# Editing a nanobody against a Streptomyces DUF3303 protein

The target was a DUF3303 domain-containing protein from an unclassified Streptomyces.

Target sequence: MRTLMTVQIDSAAGSRAVESGAMQQTLEHLVQQIEPEAAFFSPVDGLRTAFFLFDLKDPSDLPRLVEPAFRDFNARVHLTPAMNLDDLRAGMQKLGKA

Starting nanobody, numbered sequentially: QVQLVESGGGLVQPGGSLRLSCAASGSLAGSLFAGWYRQAPGEQRESVASMSSSGVTKYADSVKGRFTISRDNAKNTVALQMNSLKPEDTAVYYCHALLSDEGVWRRYWGQGTQVTVSS

In silico complex, binder last:
Amino acid sequence: MRTLMTVQIDSAAGSRAVESGAMQQTLEHLVQQIEPEAAFFSPVDGLRTAFFLFDLKDPSDLPRLVEPAFRDFNARVHLTPAMNLDDLRAGMQKLGKA
Amino acid sequence: QVQLVESGGGLVQPGGSLRLSCAASGSLAGSLFAGWYRQAPGEQRESVASMSSSGVTKYADSVKGRFTISRDNAKNTVALQMNSLKPEDTAVYYCHALLSDEGVWRRYWGQGTQVTVSS
Repeated sequence: MRTLMTVQIDSAAGSRAVESGAMQQTLEHLVQQIEPEAAFFSPVDGLRTAFFLFDLKDPSDLPRLVEPAFRDFNARVHLTPAMNLDDLRAGMQKLGKA
Repeated sequence: QVQLVESGGGLVQPGGSLRLSCAASGSLAGSLFAGWYRQAPGEQRESVASMSSSGVTKYADSVKGRFTISRDNAKNTVALQMNSLKPEDTAVYYCHALLSDEGVWRRYWGQGTQVTVSS
């Protein structure tokens, strides 16, 4: 199922990772675990924030996928179902039939 | 536009070896990761191997010790050395990479190359 993960990195943890030079390696580890189809990075609410669009195949994968964000970034993680444009078109077609 | 092109697939006997190569038209130096997936007929696509930009590798349990992923940034390629091939390795193998495109990172896929392990 296509899923959007939002990772809001704790300010102190993020600043330590930047200062130590570990930010890139920690993000690469997280990305390698998730294998997203797209990724975005922007500050949100004053926090360094990563957005990953990925395929969640089974809810039992969640501890493995999110634990690096908790452990390495003390992050707040949000997950929600997501649609690309094709998914939205298909959904609108179904809605019109209902 | 970024394009990924696989080569090196083919027919091989059990116990044999193949080397897959993936050439990118865009720069792999800016990638967050690159790797290989495979899909057997009637199966879901599965991850085989990946490598981060810093060289950290990951492998599926079914291929550990037999497959080796490598990257050549100067030639802008990623390769998969497949040794001790088994009939269950038969699949279409897809190269993929998470690359920056117009300020966002997106995953690009090659068209796939067939690997068949059969006597």

All structures and changes in binding described here were predicted, not measured.

## 1. L32->I and S52->N

Engineered into the starting nanobody, L32->I in CDR1 and S52->N in CDR2 were predicted to preserve binding. I32 still touched the target's helical V31 but traded F41 for E28, while N52 left E28 to hydrogen-bond with Q32. The starting design stayed.

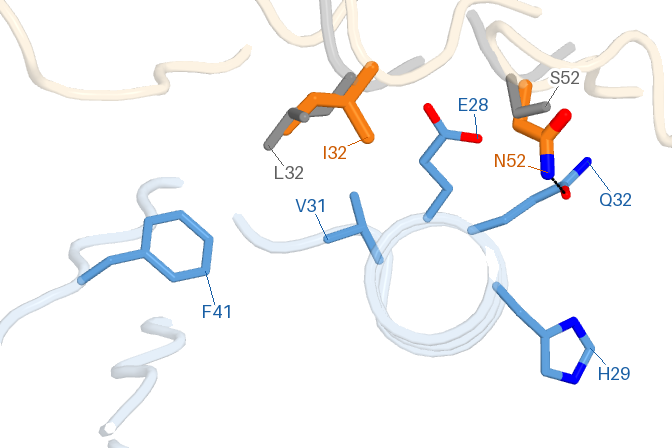
L32->I and S52->N near E28, V31, Q32 and F41, with old side chains gray, new ones orange and target residues blue. In every panel, a dashed line is a polar contact in that particular model; the text follows the consensus of the predictions, so the two can differ.

## 2. F33->V and S53->R

Predicted engagement of the target intensified with F33->V in CDR1 and S53->R in CDR2. The smaller V33 kept the target's V31 but lost E35. R53 turned a hydrogen bond with E28 into a salt bridge, a plausible but unisolated source of the gain. Both edits were carried forward.

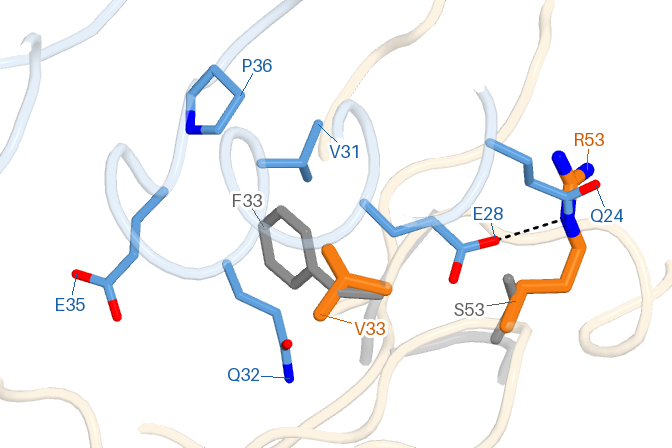
F33->V and S53->R near the target's E28, V31 and E35.

## 3. L32->Y and S50->G

Where L32->Y and S50->G were made, predicted affinity fell steeply, and the mutant was dropped. L32 had rested against the target's V31, and S50 in CDR2 had hydrogen-bonded to Q32. No reliable complex emerged, so I could not tell whether the bulky ring or the missing hydroxyl mattered more.

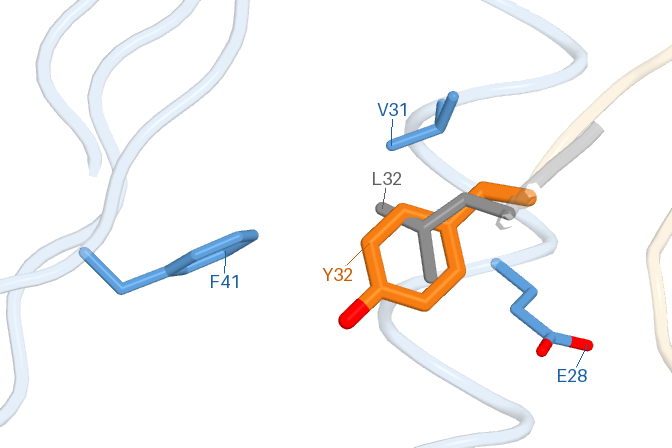
L32->Y with the target's E28, V31 and F41.

## 4. S52->T

Added to the best design so far, S52->T tightened modelled binding. Serine had only grazed the target's E28 and Q32, whereas threonine packed against both, its extra methyl probably filling space along the helix. The edit was kept.

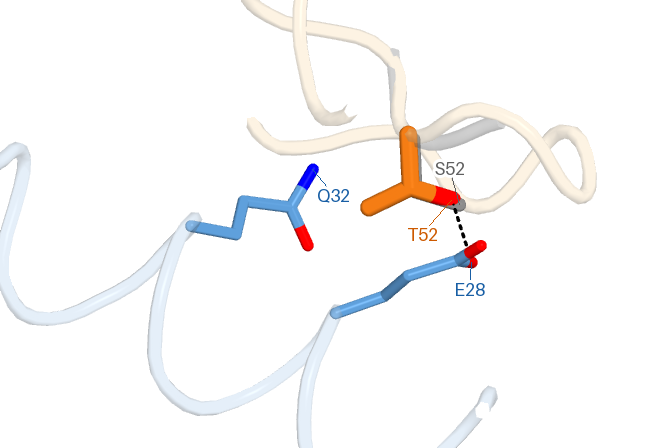
S52->T beside the target's E28 and Q32.

## 5. T57->S and R107->T

Computed engagement persisted essentially unchanged with T57->S in CDR2 and R107->T in CDR3. Position 57 remained peripheral to the target's Q32. T107 lost arginine's hydrogen bond and packing with E35, but still bonded to the P36 backbone and paired main chain to main chain with E37, which may have sufficed. Neither edit was retained.

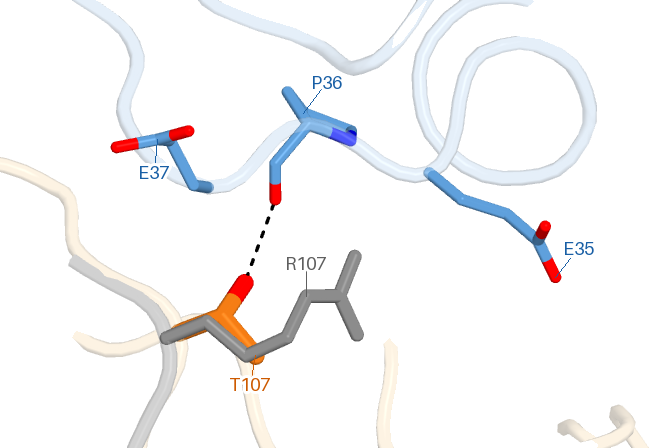
R107->T alongside the target's E35, P36 and E37.

## 6. L32->M and L98->F

With L32->M in CDR1 and L98->F in CDR3, predicted affinity climbed. L32 had touched only the target's V31, while the longer methionine also reached E28 and F41. L98 had hardly met the target, but phenylalanine lay across V31, P36, A38 and A39. Together they apparently covered more of the nonpolar surface between helix and strand. Both were kept, although binder S54 lost its bond to E28.

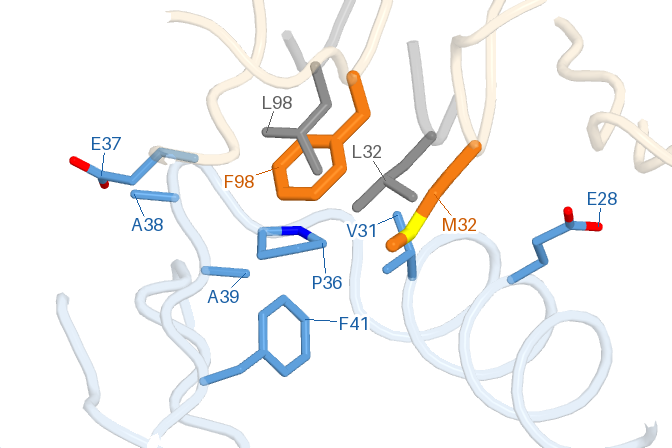
L32->M and L98->F among the target's E28, V31, P36, A38, A39 and F41.

## 7. K58->N and W105->L

Introducing K58->N in CDR2 and W105->L in CDR3 greatly loosened predicted binding. N58 still touched the target's Q32 and removed a positive charge near R64. L105 kept the main-chain bond to A39 but exchanged F41 for V31, and the binder's framework S47 lost its bond to E35. I suspected the missing indole, though the pair could not prove it. Both were discarded.

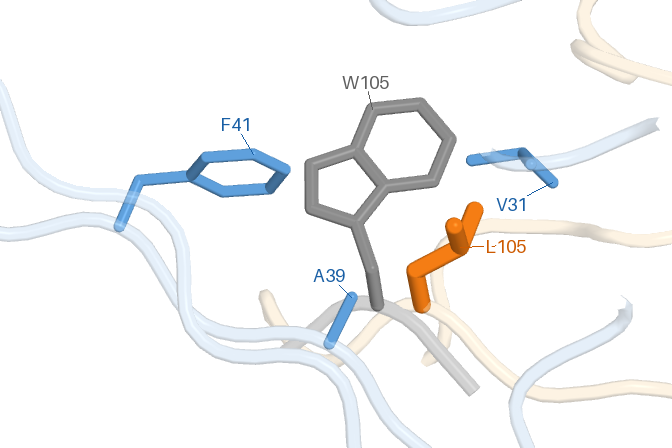
W105->L near the target's V31, A39 and F41.

## 8. G30->E and R106->I

Modelled engagement strengthened with G30->E in CDR1 and R106->I in CDR3, and both were adopted. Position 30 made no stable contact either way, and position 106 still only brushed the target's E37 and A38. Elsewhere, binder S54 regained its bond to E28 while V104 left F40. The contacts offered no clear explanation.

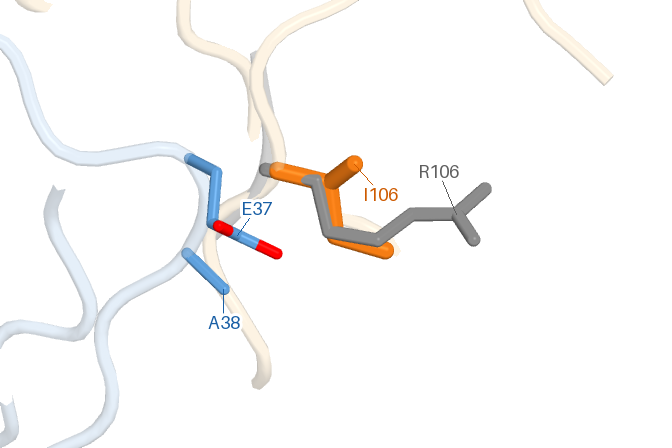
R106->I beside the target's E37 and A38.

## 9. S50->E and I106->K

Where S50->E and I106->K were made, computed affinity dropped sharply. K106 stayed marginal, but E50 gave up serine's bond to the target's Q32 and put a negative charge near E35. Binder S47 lost its hold on E35, and V56 and K58 lost theirs on Q32, suggesting that repulsion unsettled this polar cluster. The mutant was set aside.

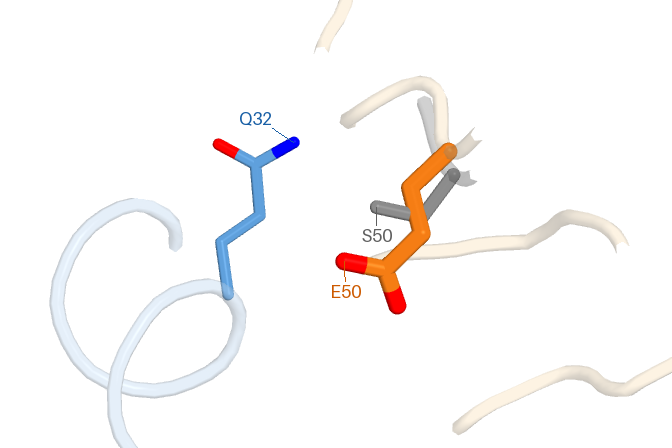
S50->E next to the target's Q32.

## 10. S50->A and F98->H

Built into the best design so far, S50->A and F98->H weakened predicted binding. Alanine could not hydrogen-bond to the target's Q32. The more polar H98 held V31 and P36 and bonded to the P36 backbone, but no longer covered A38 and A39. Either loss could have been responsible, and neither edit was kept.

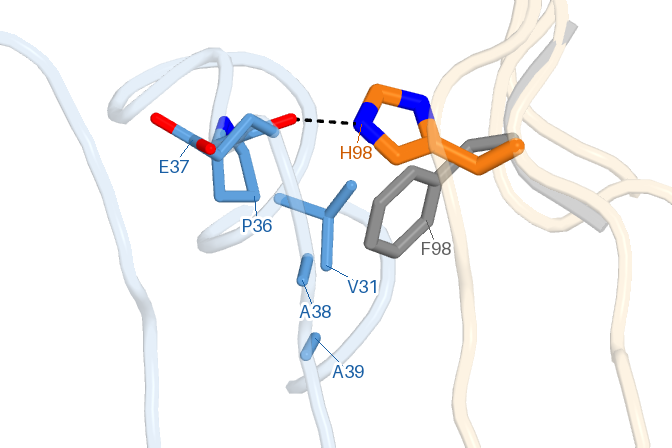
F98->H with the target's V31, P36, A38 and A39.

## 11. A34->S and I106->L

Predicted engagement held steady with A34->S in CDR1 and I106->L in CDR3. Position 34 had no lasting target contact before or after. L106 settled against the target's A38, which isoleucine had only skimmed, without evident benefit. The best design so far stood.

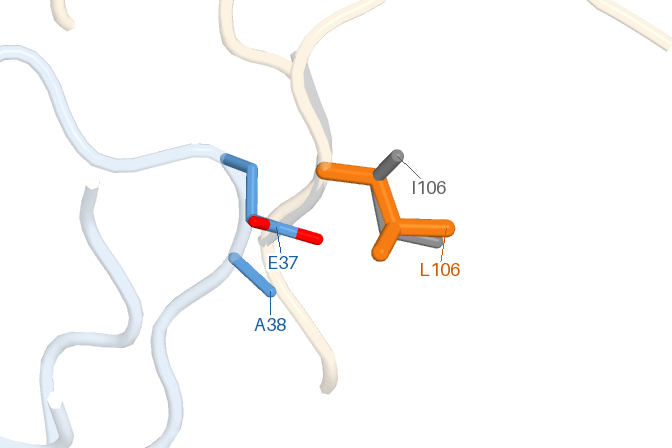
I106->L near the target's E37 and A38.

## 12. M32->T

With M32->T alone, modelled affinity plunged. Methionine had spanned the target's E28, V31 and F41, whereas threonine reached only E28. A short, polar side chain apparently could not cover the hydrophobic patch, and M32 stayed.

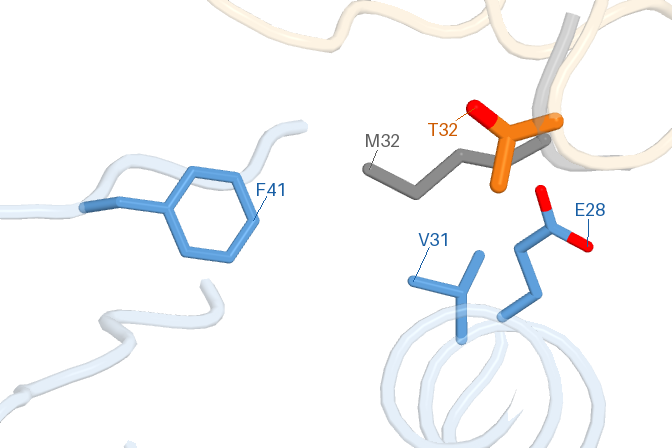
M32->T facing the target's E28, V31 and F41.

## 13. S50->T and F98->K

Together, S50->T and F98->K were predicted to loosen binding severely and were rejected. S50 had bonded to the target's Q32, and F98 had covered V31, P36, A38 and A39. The mutant could not be placed with confidence. Burying lysine's charge there would likely be costly, but branching at position 50 may also have contributed.

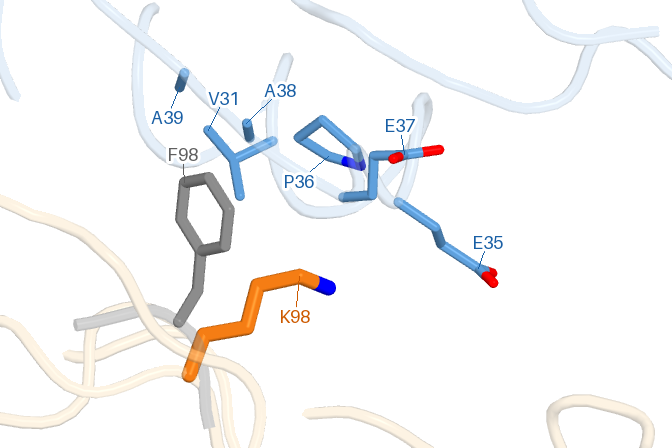
F98->K with the target's V31, P36, A38 and A39.

## 14. R53->K and R107->H

Computed engagement waned with R53->K and R107->H. K53 lost the salt bridge, merely brushing the target's Q24 and E28. H107 kept the bond to the P36 backbone but lost the main-chain pairing with E37 and the packing on E35 and E37. Both ends of the interface seemed to suffer, and both arginines stayed.

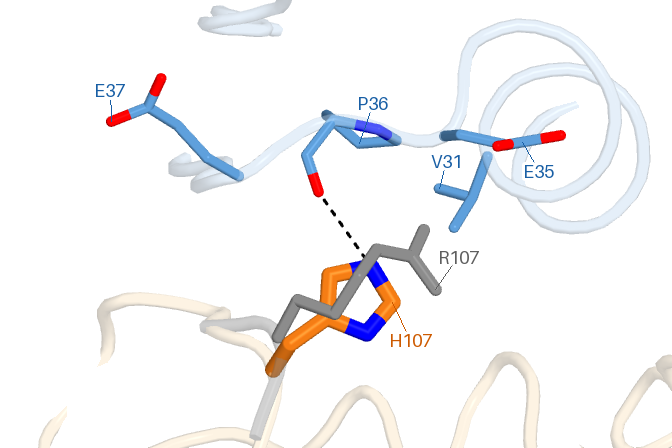
R107->H along the target's E35, P36 and E37.

## 15. R107->Y

Where R107->Y was made by itself, predicted affinity fell a long way. Tyrosine only leaned on the target's P36, giving up arginine's hydrogen bonds to P36 and E37 and its packing on both glutamates. Since threonine had been tolerated, I inferred that disrupted backbone pairing mattered more than the lost charge. R107 was retained.

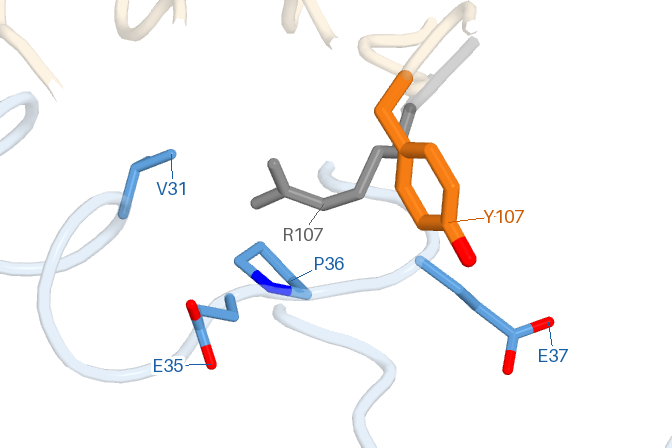
R107->Y against the target's E35, P36 and E37.

## 16. V33->I and I106->L

Placed in the best design so far, V33->I and I106->L loosened modelled binding and were dropped. I33 touched the target's V31 and Q32 just as valine had, and L106 again met A38. The earlier neutral mutant containing L106 pointed suspicion at I33, but the contacts did not explain the loss.

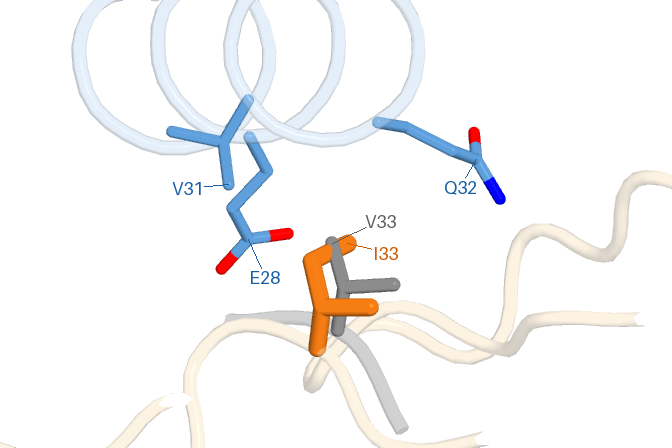
V33->I beside the target's V31 and Q32.

## 17. R53->K and S54->T

Predicted engagement remained about level with R53->K and S54->T in CDR2. Lysine again lost the salt bridge to the target's E28, but T54 added a backbone hydrogen bond to E28 on top of the bond serine had made, perhaps compensating. The pair was not carried forward.

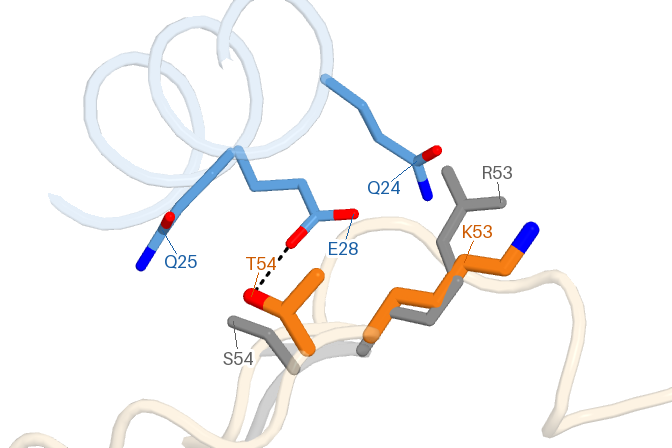
R53->K and S54->T near the target's Q24 and E28.

## 18. F98->M

With F98->M, computed affinity was preserved. Methionine lost the target's V31 but still covered P36, A38 and A39, suggesting that nonpolar reach mattered more here than an aromatic ring. With nothing gained, F98 stayed.

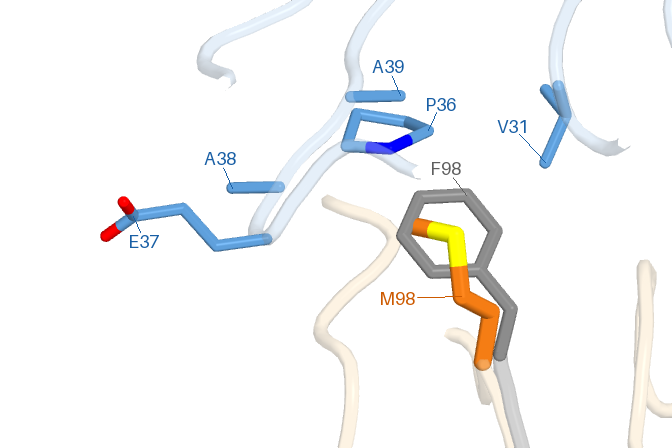
F98->M over the target's V31, P36, A38 and A39.

## 19. W105->Y and R107->Y

Combining W105->Y and R107->Y greatly weakened predicted binding, and neither was kept. Y105 reproduced tryptophan's main-chain bond to the target's A39 and its packing on A39 and F41. Y107 lost arginine's hydrogen bonds and only skimmed V31 and E35 through E37. R107->Y had been very damaging alone, so it could account for this result.

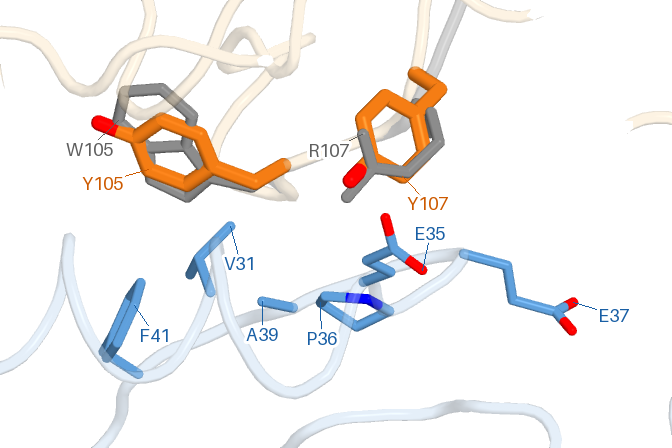
W105->Y and R107->Y along the target's E35, P36, E37, A39 and F41.

## What the predictions favor

The best design overall was mutant 8, carrying G30->E, L32->M, F33->V, S52->T, S53->R, L98->F and R106->I. It was predicted to bind far better than the start, with moderate confidence in its interface.

Final sequence: QVQLVESGGGLVQPGGSLRLSCAASGSLAESMVAGWYRQAPGEQRESVASMTRSGVTKYADSVKGRFTISRDNAKNTVALQMNSLKPEDTAVYYCHAFLSDEGVWIRYWGQGTQVTVSS

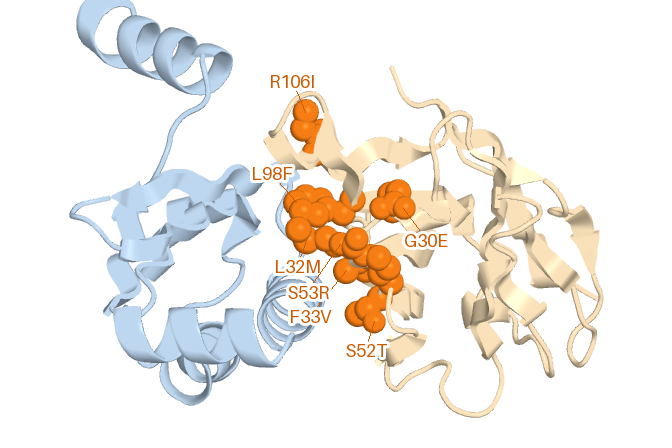
The final complex, with the target pale blue, the binder pale orange and side chains that differ from the start as orange spheres.

The predictions favored nonpolar coverage of the target's V31, P36, A38, A39 and F41. That meant a long hydrophobic side chain such as methionine at binder position 32, valine at 33, phenylalanine or methionine at 98, and probably a large aromatic at 105. They also favored main-chain bonds from binder 105 and 107 to the target's A39 and E37, with arginine or threonine at 107.

Along the helix, the preferred binder residues were polar. T52 packed against the target's E28 and Q32, R53 and S54 held E28, and S50 and the V56 backbone bonded to Q32. Framework Y37 and S47 bonded to the target's E35.

The predictions argued against a short polar residue at binder position 32 and a ring at 107. On the weaker evidence of paired edits, they also disfavored polar or charged residues at 98 and any of the tested replacements for S50, particularly an acid near the target's E35.